User: A phenylalanine sits amid leucines and isoleucines at this site on the DUF1294 domain-containing protein from Peptoniphilus, with charged residues to one side. What suits a helical minibinder here?

Target: MENIYIVIILNLMNFILYGLDKFKAKHKMWRISEKTLLTFSLVAGLGGLAGMEFFRHKTREKKFYIANFIGILATIYVTLK

Starting binder: SIKAAIREAILKITDTVLINLIEDEKEAIEEGGEESEEEIEEYSEMVIIAAIGNRIIRRLVAISEEEDLEEEIKENQ

In silico complex, binder last:
Amino acid sequence: MENIYIVIILNLMNFILYGLDKFKAKHKMWRISEKTLLTFSLVAGLGGLAGMEFFRHKTREKKFYIANFIGILATIYVTLK
Amino acid sequence: SIKAAIREAILKITDTVLINLIEDEKEAIEEGGEESEEEIEEYSEMVIIAAIGNRIIRRLVAISEEEDLEEEIKENQ
């Protein structure tokens, strides 16, 4: 049960990170590094993929899709097995 | 249940992403032109990645659903 709450929180945080980076990009502010986004995507891929699609951010970069799909596999392993 | 909700979210998000990429590819093809050939190839690569990911994820979700159902049957014996 604790693992599920941690996974939900990480996915929510990653979703917000994609939205925050989009907002910062739109307003020419200091951007979140790609390394930070990719790192969170590897552990919270469901939230990242949802954020990419909802905010239409990083949707033309294959590396973000790959990282988020790997993170979804990790989410399945932790929550559904 | 929480597991069922997680399964549905996973399938919905991955299916939506694949569908939107396919539609973006179709729009790039319909626009045509010299510049769009490189763009179409980029979309095609992303569609392939998403399709492979979607297929693998659907299989793992189906296995998870089957295992959950088996546990419920055993509990009712």
């Amino acid at each position: 049960m604790e693992n599920i709450y941690i996974v939900i929180i990480l996915n929510l945080m990653n979703f917000i990170l994609y939205g925050l980076d989009k907002f910062k990009a739109k307003h020419k502010m200091w951007r979140i590094s790609e390394k930070t986004l990719l790192t969170f995507s590897l552990v919270a891929g469901l939230g990242g993929l949802a954020g990419m699609e909802f905010f239409r951010h990083k949707t033309r970069e294959k590396k973000f899709y790959i990282a988020n799909f790997i993170g979804i596999l990790a989410t399945i392993y932790v929550t559904l097995k | 249940s929480i597991k069922a909700a997680i399964r549905e979210a996973i399938l919905k998000i991955t299916d939506t992403v694949l569908i939107n990429l396919i539609e973006d590819e179709k729009e790039a093809i319909e626009e045509g032109g010299e510049e769009s050939e490189e763009e179409i190839e980029e979309y095609s690569e992303m569609v392939i990645i998403a399709a492979i990911g979607n297929r693998i994820i659907r299989r793992l979700v189906a296995i998870s659903e089957e295992e959950d159902l088996e546990e419920e049957i055993k509990e009712n014996q």

Reply: That phenylalanine is the target's F69, and it meets the binder's second helix, while the first helix covers target residues including L46, L49, E53 and L80. All the structures and effects here are model predictions, untested by experiment. Each round is compared with the parent sequence, the best design up to that point.

User: What do R7→H and I10→V do in the binder's first helix?

Reply: Predicted affinity is lower. In the parent sequence, R7 rests against target L80, and I10 against target L46 and I76. Shorter side chains may cover these hydrophobic residues less well, but the variant has no reliable pose to show it.

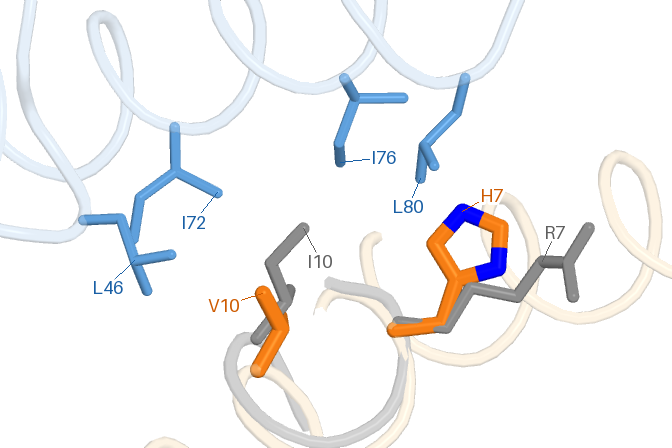
R7→H and I10→V are overlaid on the parent's pose, with old side chains gray, new ones orange, and target L46, I72, I76 and L80 blue. Throughout, dashed lines are the polar contacts of just the one model drawn; the text goes by what most predictions agree on, which may be fewer bonds.

User: And A50→L, in the second helix?

Reply: It lowers predicted affinity. The binder's A50 lies against target F69. Leucine's contacts are uncertain, but since this is the only change, the likely lesson is that there is little room beside the ring, even for a hydrophobic group.

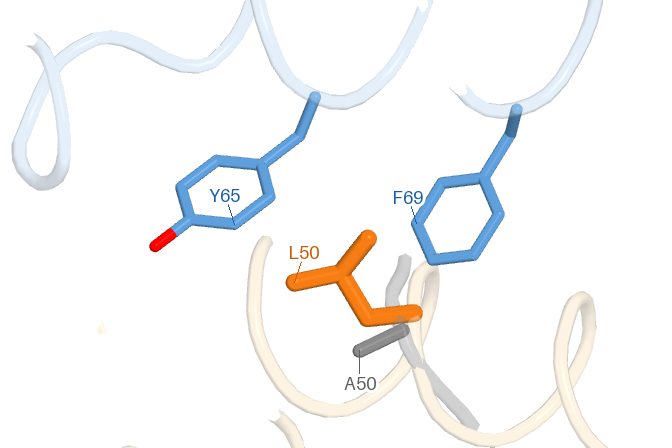
A50→L is laid onto the parent's pose beside target Y65 and F69.

User: What about I13→R with E45→D?

Reply: Predicted affinity drops, and the variant cannot be placed with confidence. The first helix's I13 touches target L46, L49 and A50, an unpromising home for a charge. The second helix's E45 forms a salt bridge with target K62, which a shorter aspartate may struggle to reach.

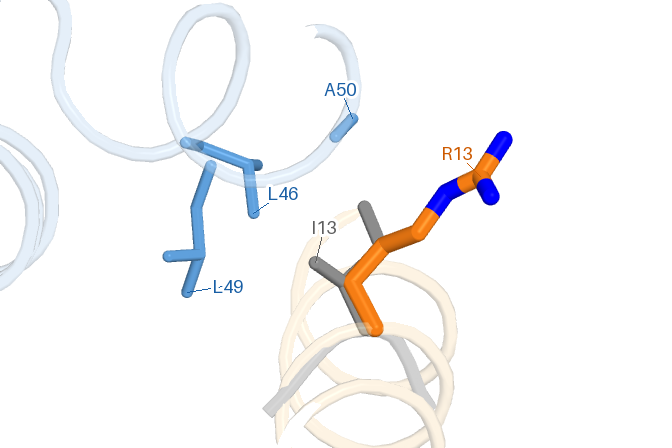
I13→R appears on the parent's pose near target L46, L49 and A50.

User: How do N20→G and I49→E fare?

Reply: The pair has lower predicted affinity. Glycine removes the first-helix side chain that hydrogen-bonds to target E53. Glutamate puts a charge where the second helix meets target K62, I66 and F69, a largely nonpolar surface. Either could hurt, and the new arrangement is unresolved.

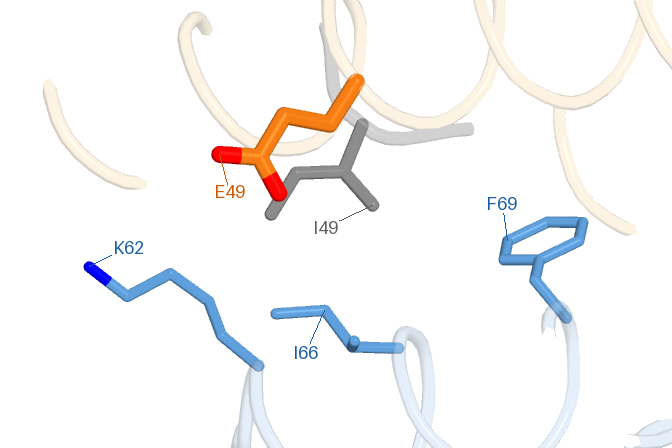
I49→E is superimposed on the parent's pose by target K62, I66 and F69.

User: Suppose the second helix takes E42→K and I57→K.

Reply: Affinity is predicted to be lower. E42 pairs with target R60, which lysine would probably repel, while I57 nestles against target F69, I72 and I76, which offer a charge no partner. No dependable pose emerges, and the two effects cannot be separated.

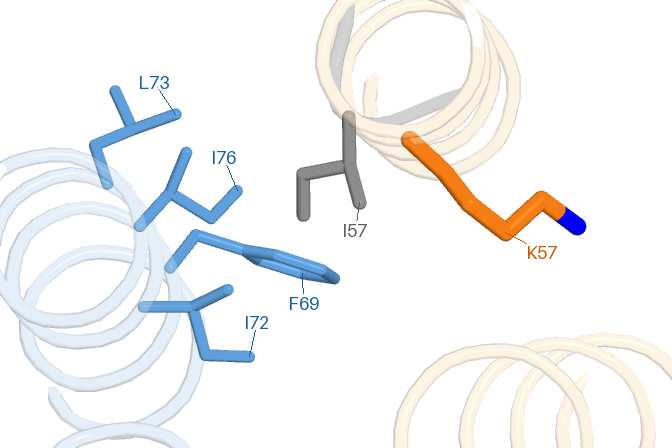
I57K, on the parent's pose, is shown with target F69, I72, L73 and I76.

User: What comes of A9→I and N20→R in the first helix?

Reply: Lower predicted affinity, with the binder's placement unclear. A9 only grazes target L46, whereas N20 has its hydrogen bond to target E53. Arginine could in principle pair with that glutamate, but it may be too long for this spot, or the bulkier isoleucine may interfere.

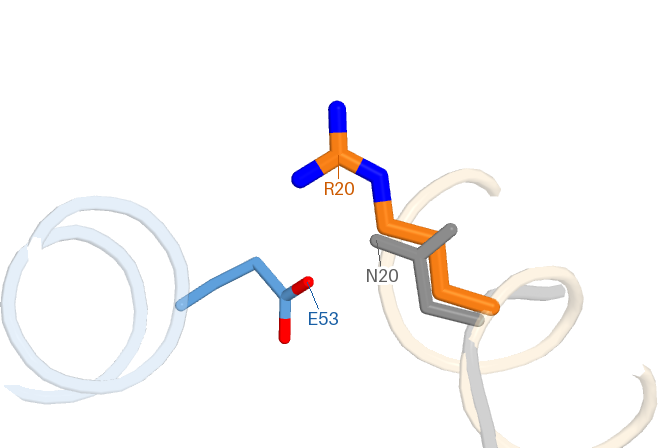
N20→R is overlaid on the parent's pose next to target E53.

User: And I6→Q together with S64→I?

Reply: Computed affinity is lower. On the first helix, I6 contacts target T79 and L80; on the second, S64 hydrogen-bonds to the backbone of that same L80. The new contacts are uncertain, but glutamine is less hydrophobic, and isoleucine has no hydroxyl to make the bond.

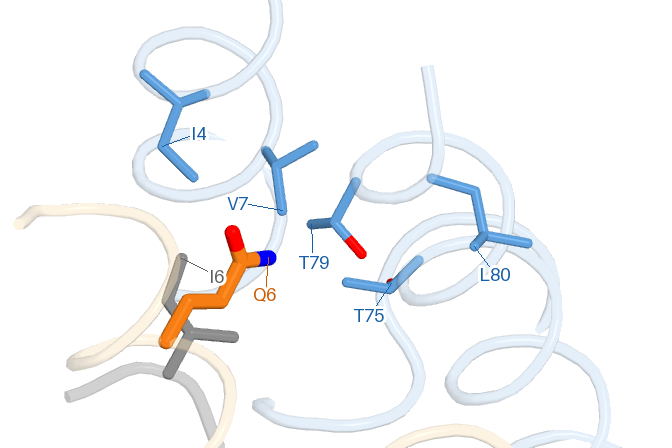
I6→Q is shown with target I4, V7, T75, T79 and L80.

User: What happens with E42→T and A50→K?

Reply: They give lower predicted affinity and no trustworthy pose. Threonine cannot keep the salt bridge to target R60, and lysine brings length and charge up against target F69. Crowding would fit the earlier leucine result at binder position 50, though this round does not isolate it.

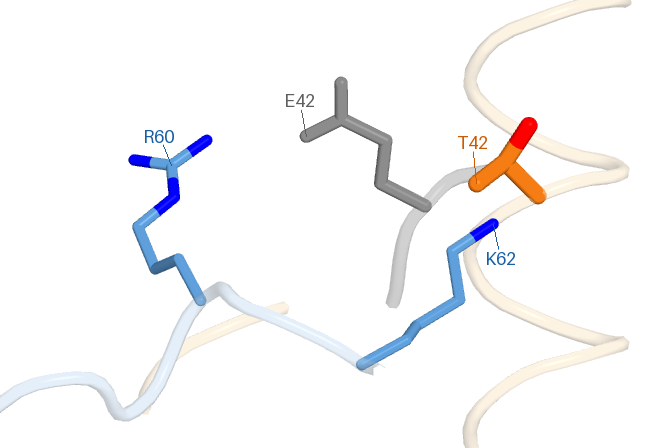
E42→T is set on the parent's pose near target R60 and K62.

User: How about R7→Y and A9→V?

Reply: Predicted affinity is lower, so the starting binder remains the parent sequence. Tyrosine, like histidine, may not lie along target L80 as flexible arginine does. Valine, near target L46, favors a helix less than alanine. Without a settled pose, both explanations are tentative.

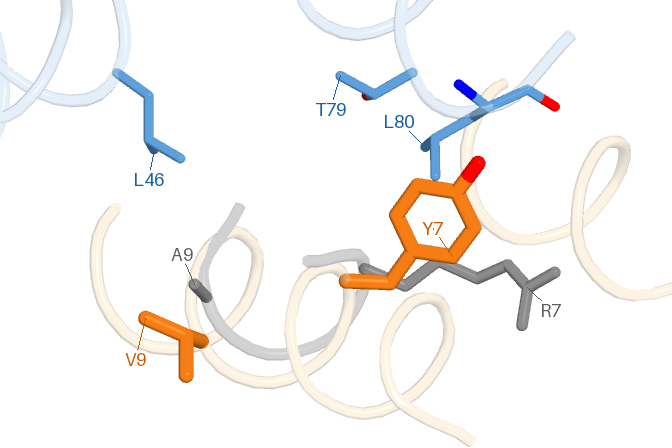
R7→Y and A9→V appear on the parent's pose with target L46, T79 and L80.

User: What does I13→L do?

Reply: It raises predicted affinity, and this variant becomes the parent sequence. Leucine touches the same target residues as isoleucine, L46, L49 and A50, so the contacts alone do not explain the gain. Its branching may fit better, or its stronger helix preference may help.

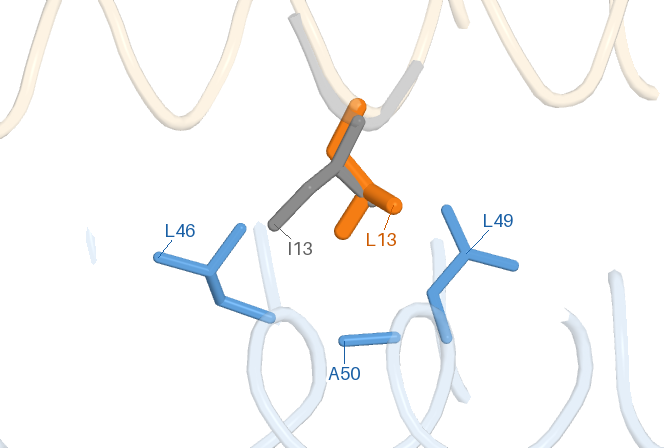
I13→L is shown against target L46, L49 and A50.

User: And D24→P with E39→R?

Reply: Predicted affinity is much lower, and the pose is uncertain. Proline removes D24's salt bridge to target R56 and probably distorts the first helix. In the second helix, E39 lies against target R60, where arginine would bring two positive charges together.

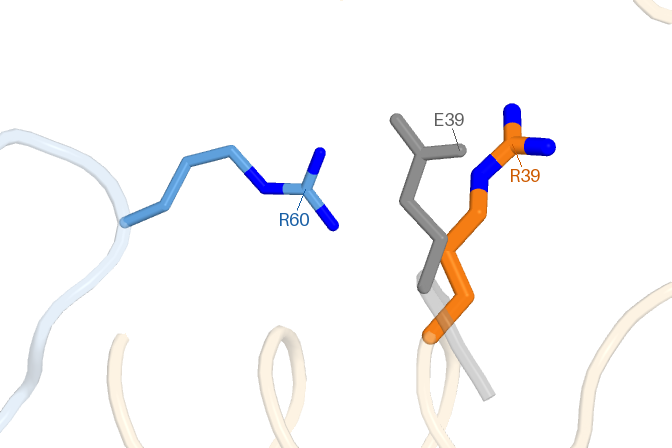
E39→R is laid onto the parent's pose beside target R60.

User: What about N20→D and S36→G?

Reply: This round gives far lower predicted affinity, with no reliable placement. S36 is in a binder loop and makes no lasting target contact. Aspartate at position 20 looks the likelier cause, since it replaces a hydrogen-bond donor with a negative charge beside target E53.

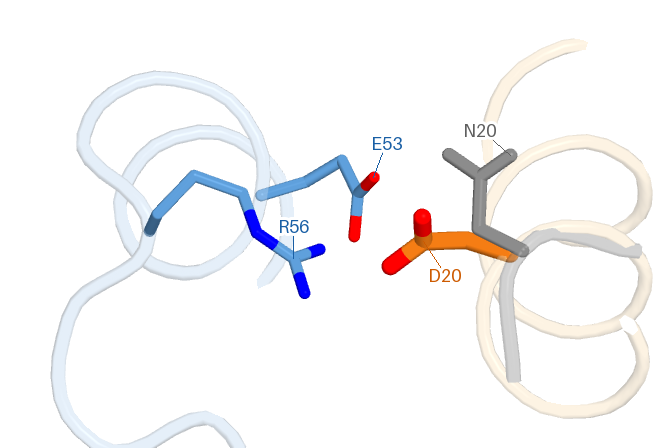
N20→D is superimposed on the parent's pose near target E53 and R56.

User: How does the binder take V17→K and G53→L?

Reply: Predicted affinity falls sharply. V17, in the first helix, fits among target L49, E53 and Y65, while the binder's G53, in the second, just brushes target F69. Both replacements are larger and may hold the helices off the target, though their contacts cannot be assigned.

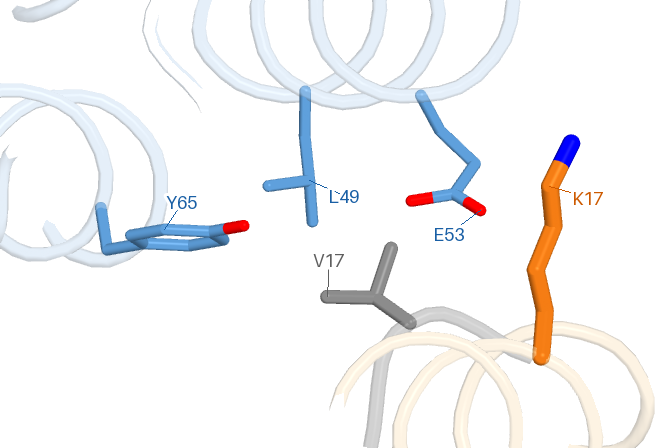
V17→K appears on the parent's pose among target L49, E53 and Y65.

User: And S36→G paired with M46→L?

Reply: Predicted affinity is higher, and both changes enter the parent sequence. The binder's new L46, in the second helix, keeps methionine's contacts with target R60, K62 and Y65, and the loop position still has no steady partner. Less flexible leucine may settle there more easily, but the contacts give no clear reason, and glycine may contribute.

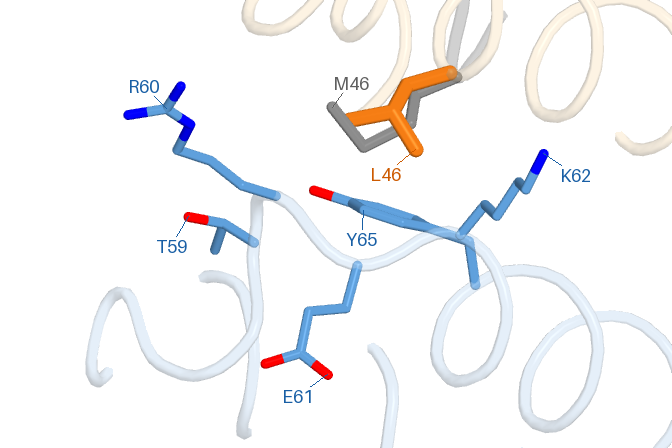
The binder's M46→L is shown with target T59, R60, E61, K62 and Y65.

User: What does N20→D do alone?

Reply: It makes predicted affinity much lower and leaves the pose unresolved. Asparagine donates a hydrogen bond to target E53, while aspartate, nearly the same shape, would be expected to repel it. This supports the suspicion that aspartate drove the loss when it accompanied S36→G.

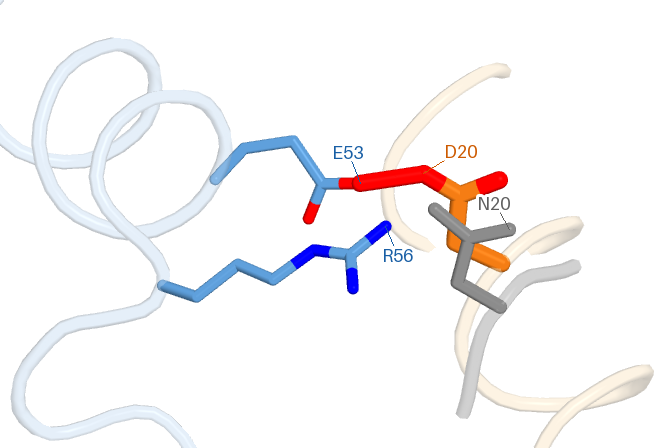
N20→D is shown beside target E53 and R56.

User: What follows from V17→L and I56→R?

Reply: A far lower predicted affinity, with no dependable structure. Leucine, like lysine, may be too large for valine's place among target L49, E53 and Y65. However, the second helix's I56 lightly touches target L73, and a charge beside that leucine could also be costly.

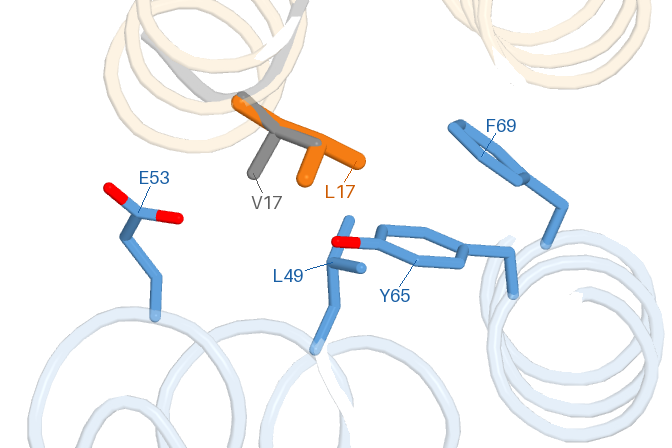
V17→L is overlaid on the parent's pose with target L49, E53, Y65 and F69.

User: How about D24→R and V61→I?

Reply: Predicted affinity rises, and both are carried forward. D24's salt bridge to target R56 gives way to one between R24 and target E53. The arginine also lies against R56 despite their like charges. Position 61, in the second helix, only skims target I76 before and after. The new bridge is a plausible cause, but it is not isolated.

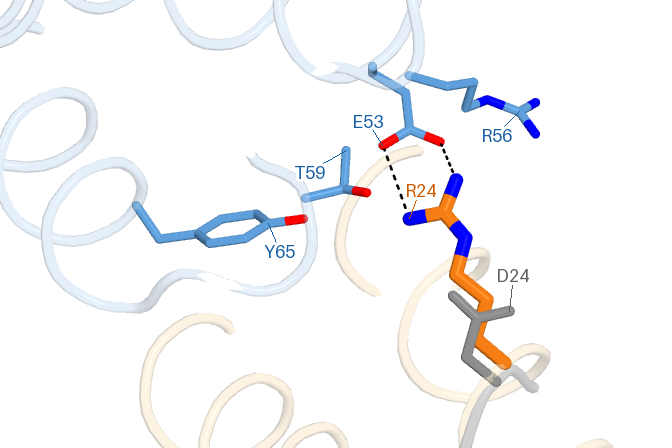
D24→R is shown with target E53, R56, T59 and Y65.

User: And I2→R with L60→A?

Reply: Together they give higher predicted affinity and join the parent sequence. At the start of the first helix, R2 rests on target I4, where the parent's I2 has no stable contact. In the second, A60 keeps leucine's contact with target I76, while binder I57 trades target I76 for L73. Alanine may let that helix resettle, though either change could account for the gain.

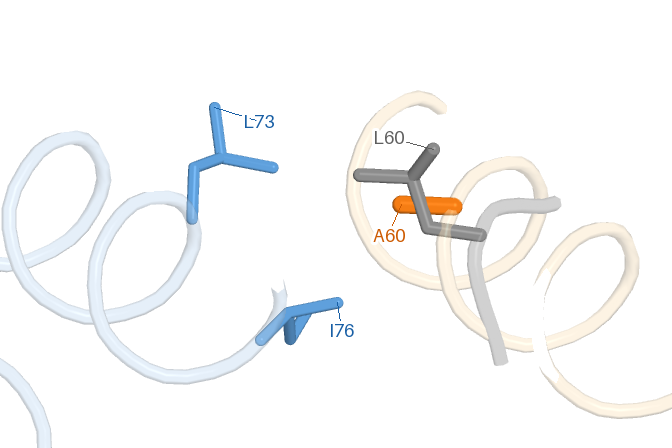
L60→A is shown near target L73 and I76.

User: What do L13→Y and L21→W do?

Reply: Predicted affinity is much lower, so neither is kept. L13 sits against target L46, L49 and A50, and L21, further along the first helix, against target Y65. The large aromatic rings may overfill these spaces, although the variant cannot be positioned reliably.

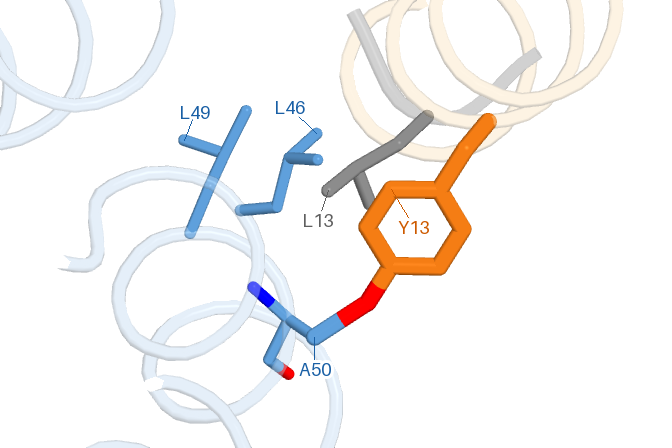
L13→Y is shown beside target L46, L49 and A50.

User: Which design is best overall, and what does this target want?

Reply: The best carries I2→R, I13→L, D24→R, S36→G, M46→L, L60→A and V61→I, and its predicted affinity is far higher than the starting binder's.

Final binder: SRKAAIREAILKLTDTVLINLIEREKEAIEEGGEEGEEEIEEYSELVIIAAIGNRIIRRAIAISEEEDLEEEIKENQ

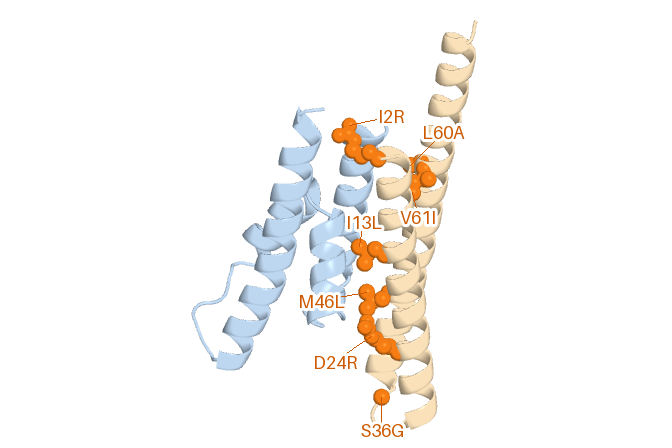
The whole final complex shows the target in pale blue and the binder in pale orange, with side chains that differ from the start as orange spheres.

The predictions favor a closely fitted aliphatic face: binder I6, I10, L13 and V17 on the first helix, and L46, I49 and I57 on the second. Leucine at 13 is the only gain traced to a single change. Beside target F69, they favor small residues, with alanine at binder position 50 and perhaps glycine at 53.

Around that face, they favor matched polar partners: binder N20 and R24 for target E53, E42 for target R60, E45 for target K62, and S64 for the backbone of target L80. The clearest things to avoid are aspartate at binder position 20 and bulk at 50. The paired changes also argue, less directly, against charges on the hydrophobic face, larger residues at 17, big rings at 13 and 21, proline in the first helix, and positive charges facing target R60.